Interviewer: An isoleucine flanked by lysines sits on a strand of our target, a DNA-directed RNA polymerase from Pleistophoridae, possibly just one domain of it. We want a nanobody for that site.

The target sequence is MFRTILIEDNISILPTSKDHLTSLYMATNKKYTNRIIPNEGIGIRVKEIKKINGKELVEGCYIIYLEFILITYKLFKDEIVEATIIKQDENGIYLMHSIVNTIHVKILFPGTVKKYFVMKDSPEKHMCWCWTYKNDNFYFKNGQFVRCKIVHVSYTPFLVEARMDDNGLGPKEWW

The starting nanobody is QVQLQESGGGLVQPGGSLRLSCAASGTTLSNNNLGWYRQAPGKERELVASILSDGFTLYAESVEGRFTISRDNVKNTLYLQMNSLKPEDTAMYYCRDWDTESWGQGTQVTVSS

Computed backbone of the complex, before any changes:
């Protein structure tokens, strides 16, 4: 979910005849956008400069001391998110999420059976996971759009784990 | 109690000028870091100009060369001189004292032909 956090930092900009505030926003975003913020998620963008506390000239650069509001995207345990299956292997299913990138799903379904099938136009086997329920096989296919529930998020290193083994989860085409 | 009161907004034609004032009570502006923000309807609030305690000024690109921030320490007042006004400058304008974390109530600037 999207959140806001207050950050206090110093940012280096070049003395120019152009817009110093634009340079400050660009430099601040470069430092924080798409960066993992420990325990806060992924930096999205600077929302607002809350305060400029001062400046210092150091080695031909202005060091601007500021406080700013950063928009972050943070995943919480039990949050339901949408993602796309990008690959499968013996350790589970890997999803691509638009913001946090990779989410890993361990296959923990009772009765889940790992299957390989050969593509008609390829001699190579392609592994996919299959859920068997009451004589029906439900295949997890690369490219499927899925709903998953977040199980665990770590920040040292950044890892996201989820599950798809509950009502309303898994490939959206099954519903 | 620190209070900031903006004035000087109004309706003006494109190319016109206005001077915004921000009078302070309960604090002395002379050593503070100060800013002017604006917010147009449906847009996020943005910092357009700032003046630091040492007199260093910062301007947004959209107002550079047209707006001038200044401080009168005797009158304890922050100013924003706005020249060559454009319809895009239409917004509610707020003064901000960062050292006291105070906001003014805002003054409306409307630029229309």
């Amino acid at each position: 979910m999207f959140r806001t956090i207050l950050i206090e930092d110093n940012i280096s900009i070049l003395p120019t005849s152009k817009d110093h505030l634009t340079s400050l926003y660009m430099a601040t975003n470069k430092k924080y956008t798409n960066r993992i913020i420990p325990n806060e998620g992924i930096g999205i963008r600077v929302k607002e400069i809350k305060k400029i506390n001062g400046k210092e000239l150091v080695e031909g650069c202005y060091i601007i001391y500021l406080e700013f509001i950063l928009i972050t995207y943070k995943l919480f345990k039990d949050e339901i998110v949408e993602a796309t299956i990008i690959k499968q292997d013996e350790n589970g299913i890997y999803l691509m999420h638009s913001i946090v990138n990779t989410i890993h799903v361990k296959i923990l379904f009772p009765g889940t059976v790992k299957k390989y099938f050969v593509m008609k136009d390829s001699p190579e086997k392609h592994m996919c996971w299959c859920w068997t329920y009451k004589n029906d096989n439900f295949y997890f296919k690369n490219g499927q759009f899925v709903r998953c529930k977040i199980v665990h998020v770590s920040y040292t290193p950044f890892l996201v784990e989820a599950r798809m083994d509950d009502n309303g989860l898994g490939p959206k085409e099954w519903w | 109690q620190v209070q900031l009161q903006e004035s000087g907004g109004g309706l003006v034609q494109p190319g016109g000028s206005l001077r915004l004032s921000c009078a302070a009570s309960g604090t002395t502006l002379s050593n503070n870091n100060l800013g002017w923000y604006r917010q147009a309807p449906g847009k996020e609030r943005e910092l357009v100009a700032s003046i630091l305690s040492d007199g260093f000024t910062l301007y947004a690109e959209s107002v550079e060369g047209r707006f001038t921030i200044s401080r009168d320490n005797v009158k304890n007042t922050l100013y924003l001189q706005m020249n060559s006004l454009k319809p895009e400058d239409t917004a509610m304008y707020y003064c901000r004292d960062w050292d006291t974390e105070s906001w003014g109530q805002g003054t409306q600037v409307t630029v229309s032909s």

How are replacements judged?

Designer: Each candidate is compared with the reference, the best design so far. Structures and outcomes all come from computation, with no experimental measurement. Numbering is sequential along each chain, without an antibody scheme. The starting nanobody has no reliably predicted placement on the target.

Interviewer: What happens with F56W in CDR2 and R96K in CDR3?

Designer: They give a predicted gain, and both carry forward. The nanobody now has a defined position, with W56 against target K55, Y62 and I64, a patch that plausibly suits a broad ring. K96 lies near the like charge of target K50. Neither replacement can take sole credit.

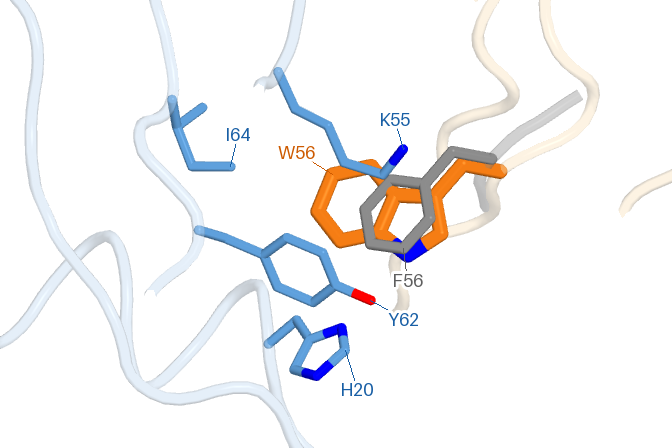
F56W beside target H20, K55, Y62 and I64, with the old side chain gray, the new one orange and target residues blue. In every panel, a dashed line is a polar contact in that particular model; the text goes by what most predictions agree on, which may be fewer bonds.

Interviewer: And L52P in CDR2 with K96R?

Designer: Computed binding goes down sharply, and the placement becomes uncertain. In the reference, L52 rests on target I52 and G54. Proline may remove that packing and distort the loop, though the return to arginine could also contribute.

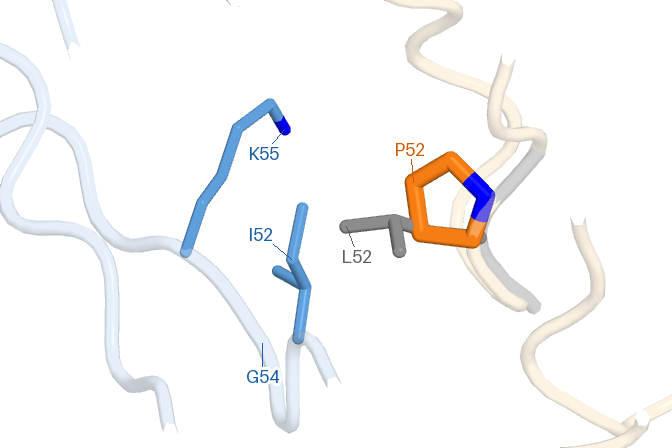
L52P overlaid on the reference pose, with target I52, G54 and K55.

Interviewer: How about Y59F in CDR2 and D99N in CDR3?

Designer: Predicted affinity increases, making this the reference. Position 59 only grazes target D19 and L21 either way, and 99 has no persistent contact, so local contacts explain little. Elsewhere, nanobody Y37 now meets target E48, the backbone of E61 hydrogen-bonds to target D19, and K96 bonds to the backbone of target K50.

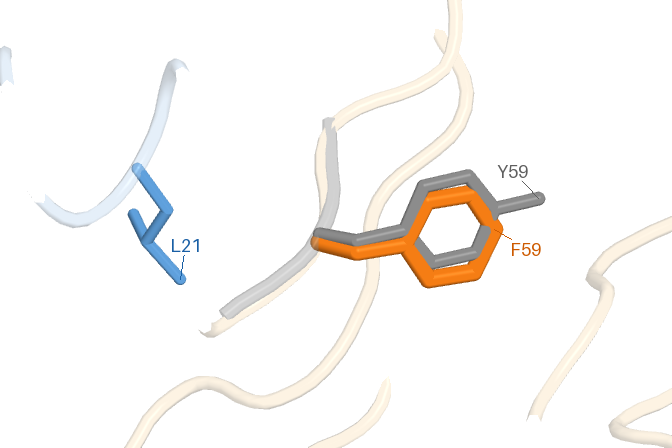
Y59F next to target L21.

Interviewer: What does D54Y do in CDR2?

Designer: It causes a large predicted loss. D54 forms a salt bridge with target K55, whereas the tyrosine candidate has no dependable pose. Losing the negative charge, adding bulk, or both could be responsible.

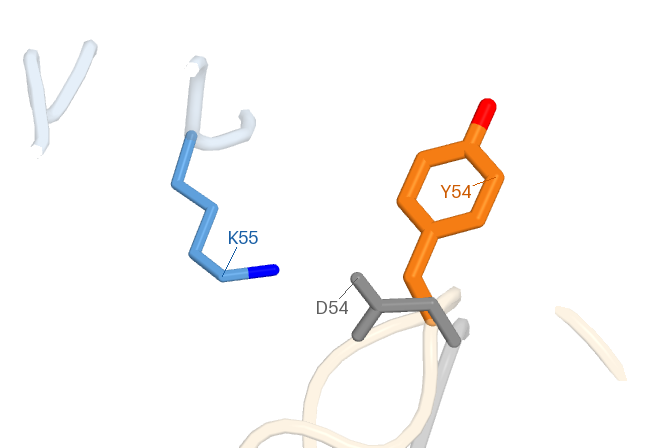
D54Y superimposed on the reference pose, near target K55.

Interviewer: And W98F in CDR3?

Designer: That candidate is superior by the score, so F98 stays. Tryptophan hydrogen-bonds to the backbone of target K50 and lies against K51 and I52. Phenylalanine gives up the bond but keeps the packing, suggesting that the fit of the ring matters more here.

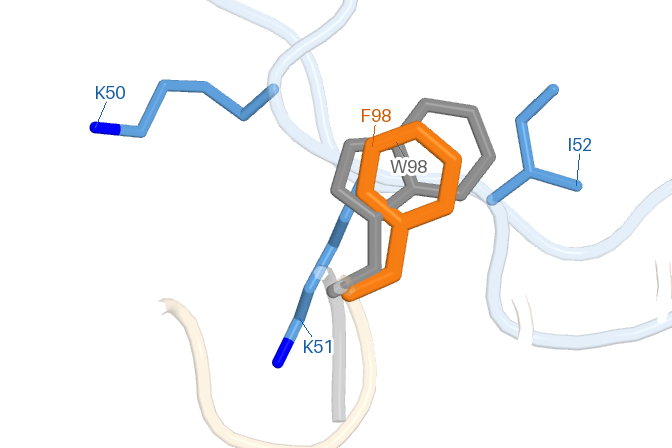
W98F with target K50, K51 and I52.

Interviewer: What about N33L in CDR1 together with D54P?

Designer: Predicted affinity decreases steeply, and no clear placement remains. N33 hydrogen-bonds to the backbone of target I52 and N53, which a leucine side chain cannot do. Proline also removes the charge that pairs with target K55. Either could be enough.

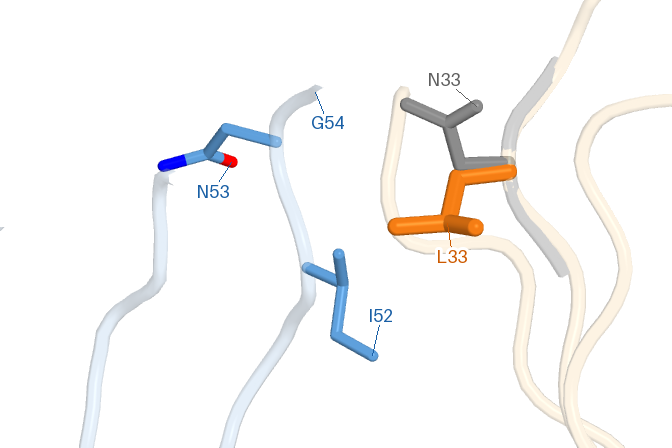
N33L laid onto the reference pose, with target I52, N53 and G54.

Interviewer: How does F59I fare?

Designer: Computed binding is essentially unchanged, so the reference keeps F59. Both side chains only brush target D19 and L21, and the ring appears dispensable.

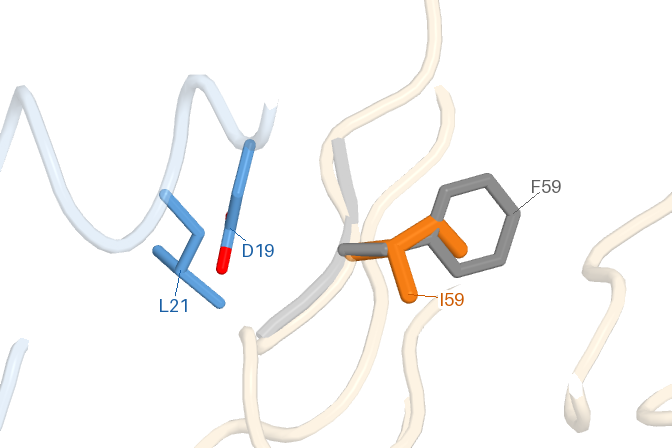
F59I near target D19 and L21.

Interviewer: Suppose we combine N33M and D54E?

Designer: The candidate is far inferior by the score and finds no convincing pose. Methionine lacks the amide that bonds to the target backbone. Glutamate keeps the negative charge facing target K55 but is longer, and this pair cannot tell us whether that is tolerated.

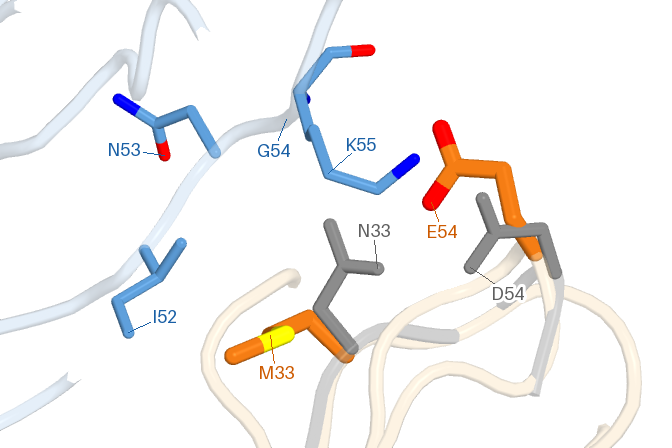
N33M and D54E overlaid on the reference pose, with target I52, N53, G54 and K55.

Interviewer: And N33P by itself?

Designer: Computed binding goes down heavily, again without a settled placement. This isolates position 33. The likely cost is its hydrogen bonding to target I52 and N53, although proline may also reshape CDR1.

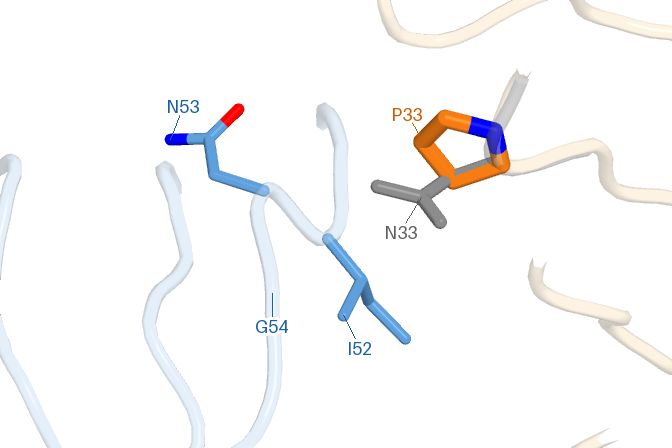
N33P placed on the reference pose, beside target I52, N53 and G54.

Interviewer: What comes of F59L with F98N?

Designer: A large predicted loss, despite new hydrogen bonds. The backbone of L59 pairs with that of target L21. N98 still touches target K51, but trades packing on I52 for a bond to its backbone. Meanwhile, nanobody N33 and Y37 lose backbone bonds to target I52 and I49, and nanobody E44 switches its salt bridge from target R45 to K47. Removing the ring at 98 may unsettle the whole strand contact.

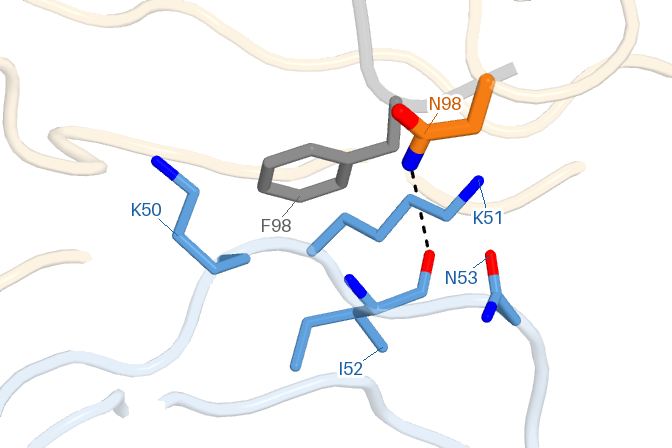
F98N with target K50, K51, I52 and N53.

Interviewer: And L58I with F59I, both in CDR2?

Designer: Predicted affinity increases, and both join the reference. L58 packs against target L21, while I58 also reaches D19 and H20. Position 59 goes from a glancing contact to backbone hydrogen bonds with target D19 and L21. Nanobody E61 adds packing on target H20 and a bond to T22. Since F59I alone is neutral, I58 or the combination probably seats this stretch better.

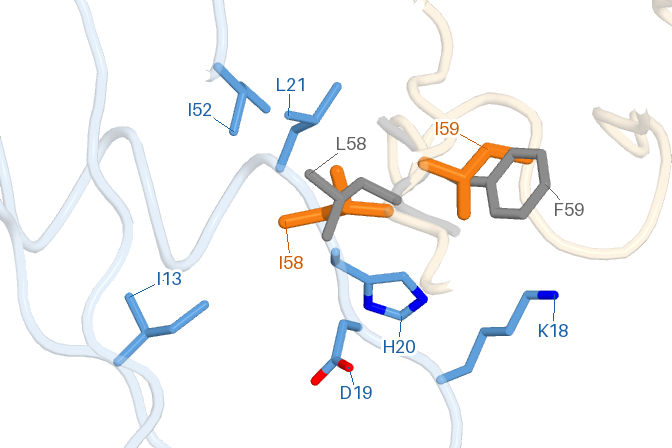
L58I and F59I among target I13, K18, D19, H20, L21 and I52.

Interviewer: What about T57N in CDR2 with F98S?

Designer: This one is much inferior by the score, with no reliable pose. T57 hardly reaches target D19, whereas F98 covers target K51 and I52. The small, polar serine is therefore the likelier cause, though it is not isolated.

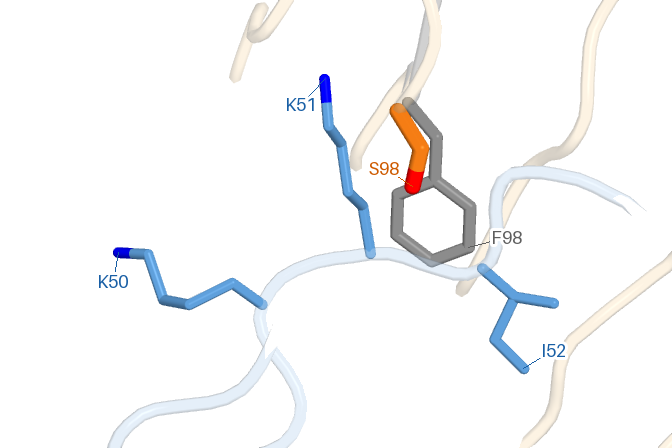
F98S overlaid on the reference pose, with target K50, K51 and I52.

Interviewer: And L52A with F98Y?

Designer: Predicted affinity decreases greatly, and the placement is lost. Alanine probably cannot fill the space leucine occupies against target I52 and G54. Tyrosine keeps the ring at 98 but adds a hydroxyl that may fit poorly. Both positions contact target I52, and their effects cannot be separated.

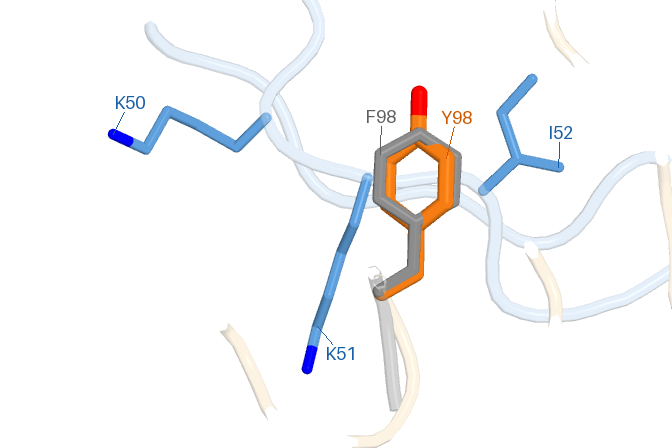
F98Y superimposed on the reference pose, near target K50, K51 and I52.

Interviewer: How do T57I and K96T do?

Designer: They bring a predicted loss. Neither new residue holds a lasting contact. Threonine removes the like charge near target K50, but also the bond to its backbone, perhaps because it is too short. Nanobody W56 shifts from target D19 to H20, L47 leaves target I49, and acidic E61 and E64 approach target D19.

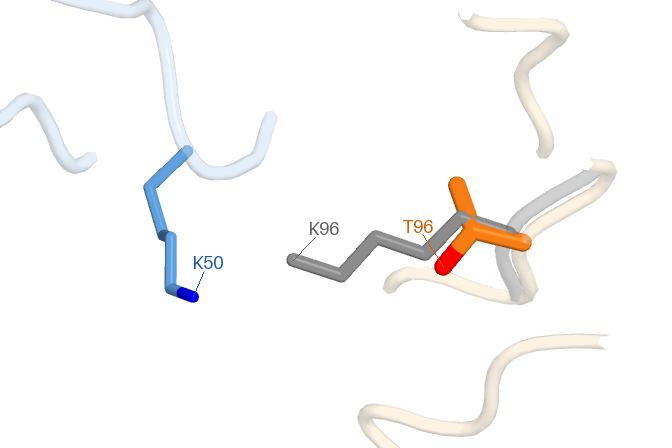
K96T beside target K50.

Interviewer: What if we go back with W56F and K96R?

Designer: Computed binding goes down a long way. Phenylalanine still meets target K55 and Y62, but loses I64 and both the packing and the hydrogen bond at D19. R96 keeps lysine's bond to target K50. Nanobody E61 loses its bond to target T22, and E101 its packing on target K51. The contacts point mainly to the missing indole, with its larger surface and NH donor.

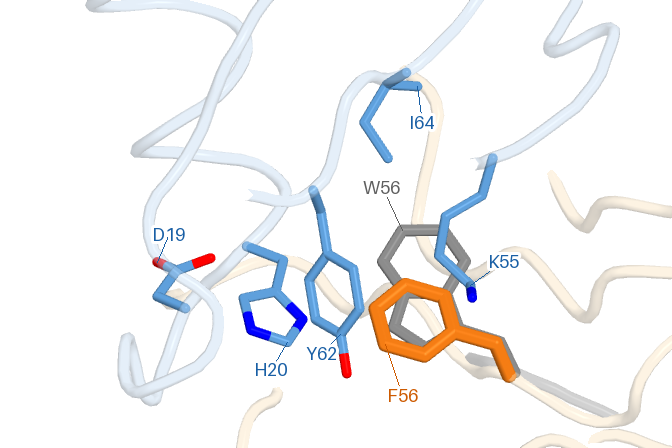
W56F with target D19, H20, K55, Y62 and I64.

Interviewer: And I58L with K96R?

Designer: Predicted affinity decreases, though less severely. L58 retains target D19 and L21 but drops H20. Arginine again preserves the bond to target K50, and E101 again loses its packing on target K51. Because both candidates carry K96R, the steeper fall with W56F suggests that tryptophan at 56 matters more than isoleucine at 58.

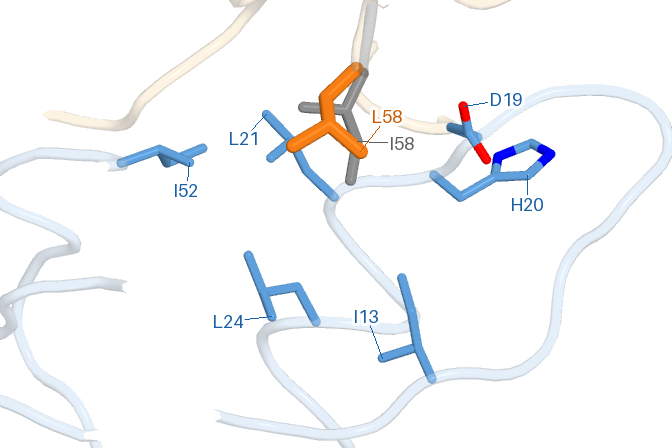
I58L among target I13, D19, H20, L21, L24 and I52.

Interviewer: Which design comes out best overall?

Designer: The reference carrying F56W, L58I, Y59I, R96K, W98F and D99N. It is far superior to the start by the score, with a confidently predicted interface.

Its sequence is QVQLQESGGGLVQPGGSLRLSCAASGTTLSNNNLGWYRQAPGKERELVASILSDGWTIIAESVEGRFTISRDNVKNTLYLQMNSLKPEDTAMYYCKDFNTESWGQGTQVTVSS

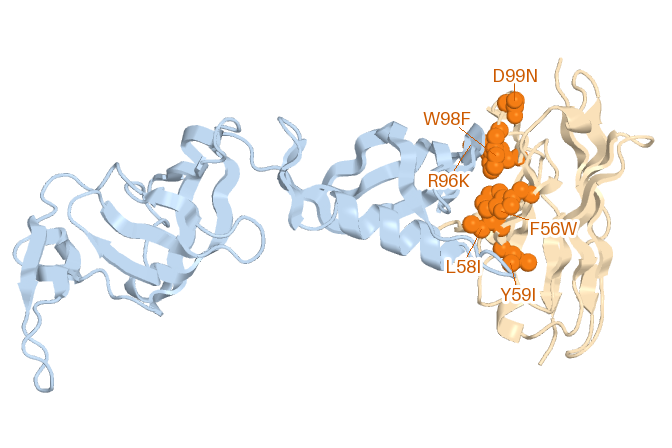
The final complex, with the target pale blue, the nanobody pale orange and side chains that differ from the start as orange spheres.

Interviewer: So what does this target want from a binder?

Designer: The predictions favor hydrogen bonds to the target backbone from I49 to N53, supplied by nanobody N33, Y37 and K96, with hydrophobic L52 and F98 covering target I52. They favor aspartate at 54 opposite target K55, and tryptophan at 56 spanning target D19, K55, Y62 and I64. Isoleucines at 58 and 59 suit target D19 to L21, the first through packing and the second through its backbone. Around these, the model has nanobody E44, R45 and E101 forming salt bridges with target R45, E48 and K51, though no replacement tests them directly.

The predictions argue against proline at 33 and tyrosine at 54. With less certainty, since these come in pairs, they disfavor nonpolar side chains at 33, proline or alanine at 52, a smaller ring at 56, arginine or threonine at 96, and polar side chains at 98.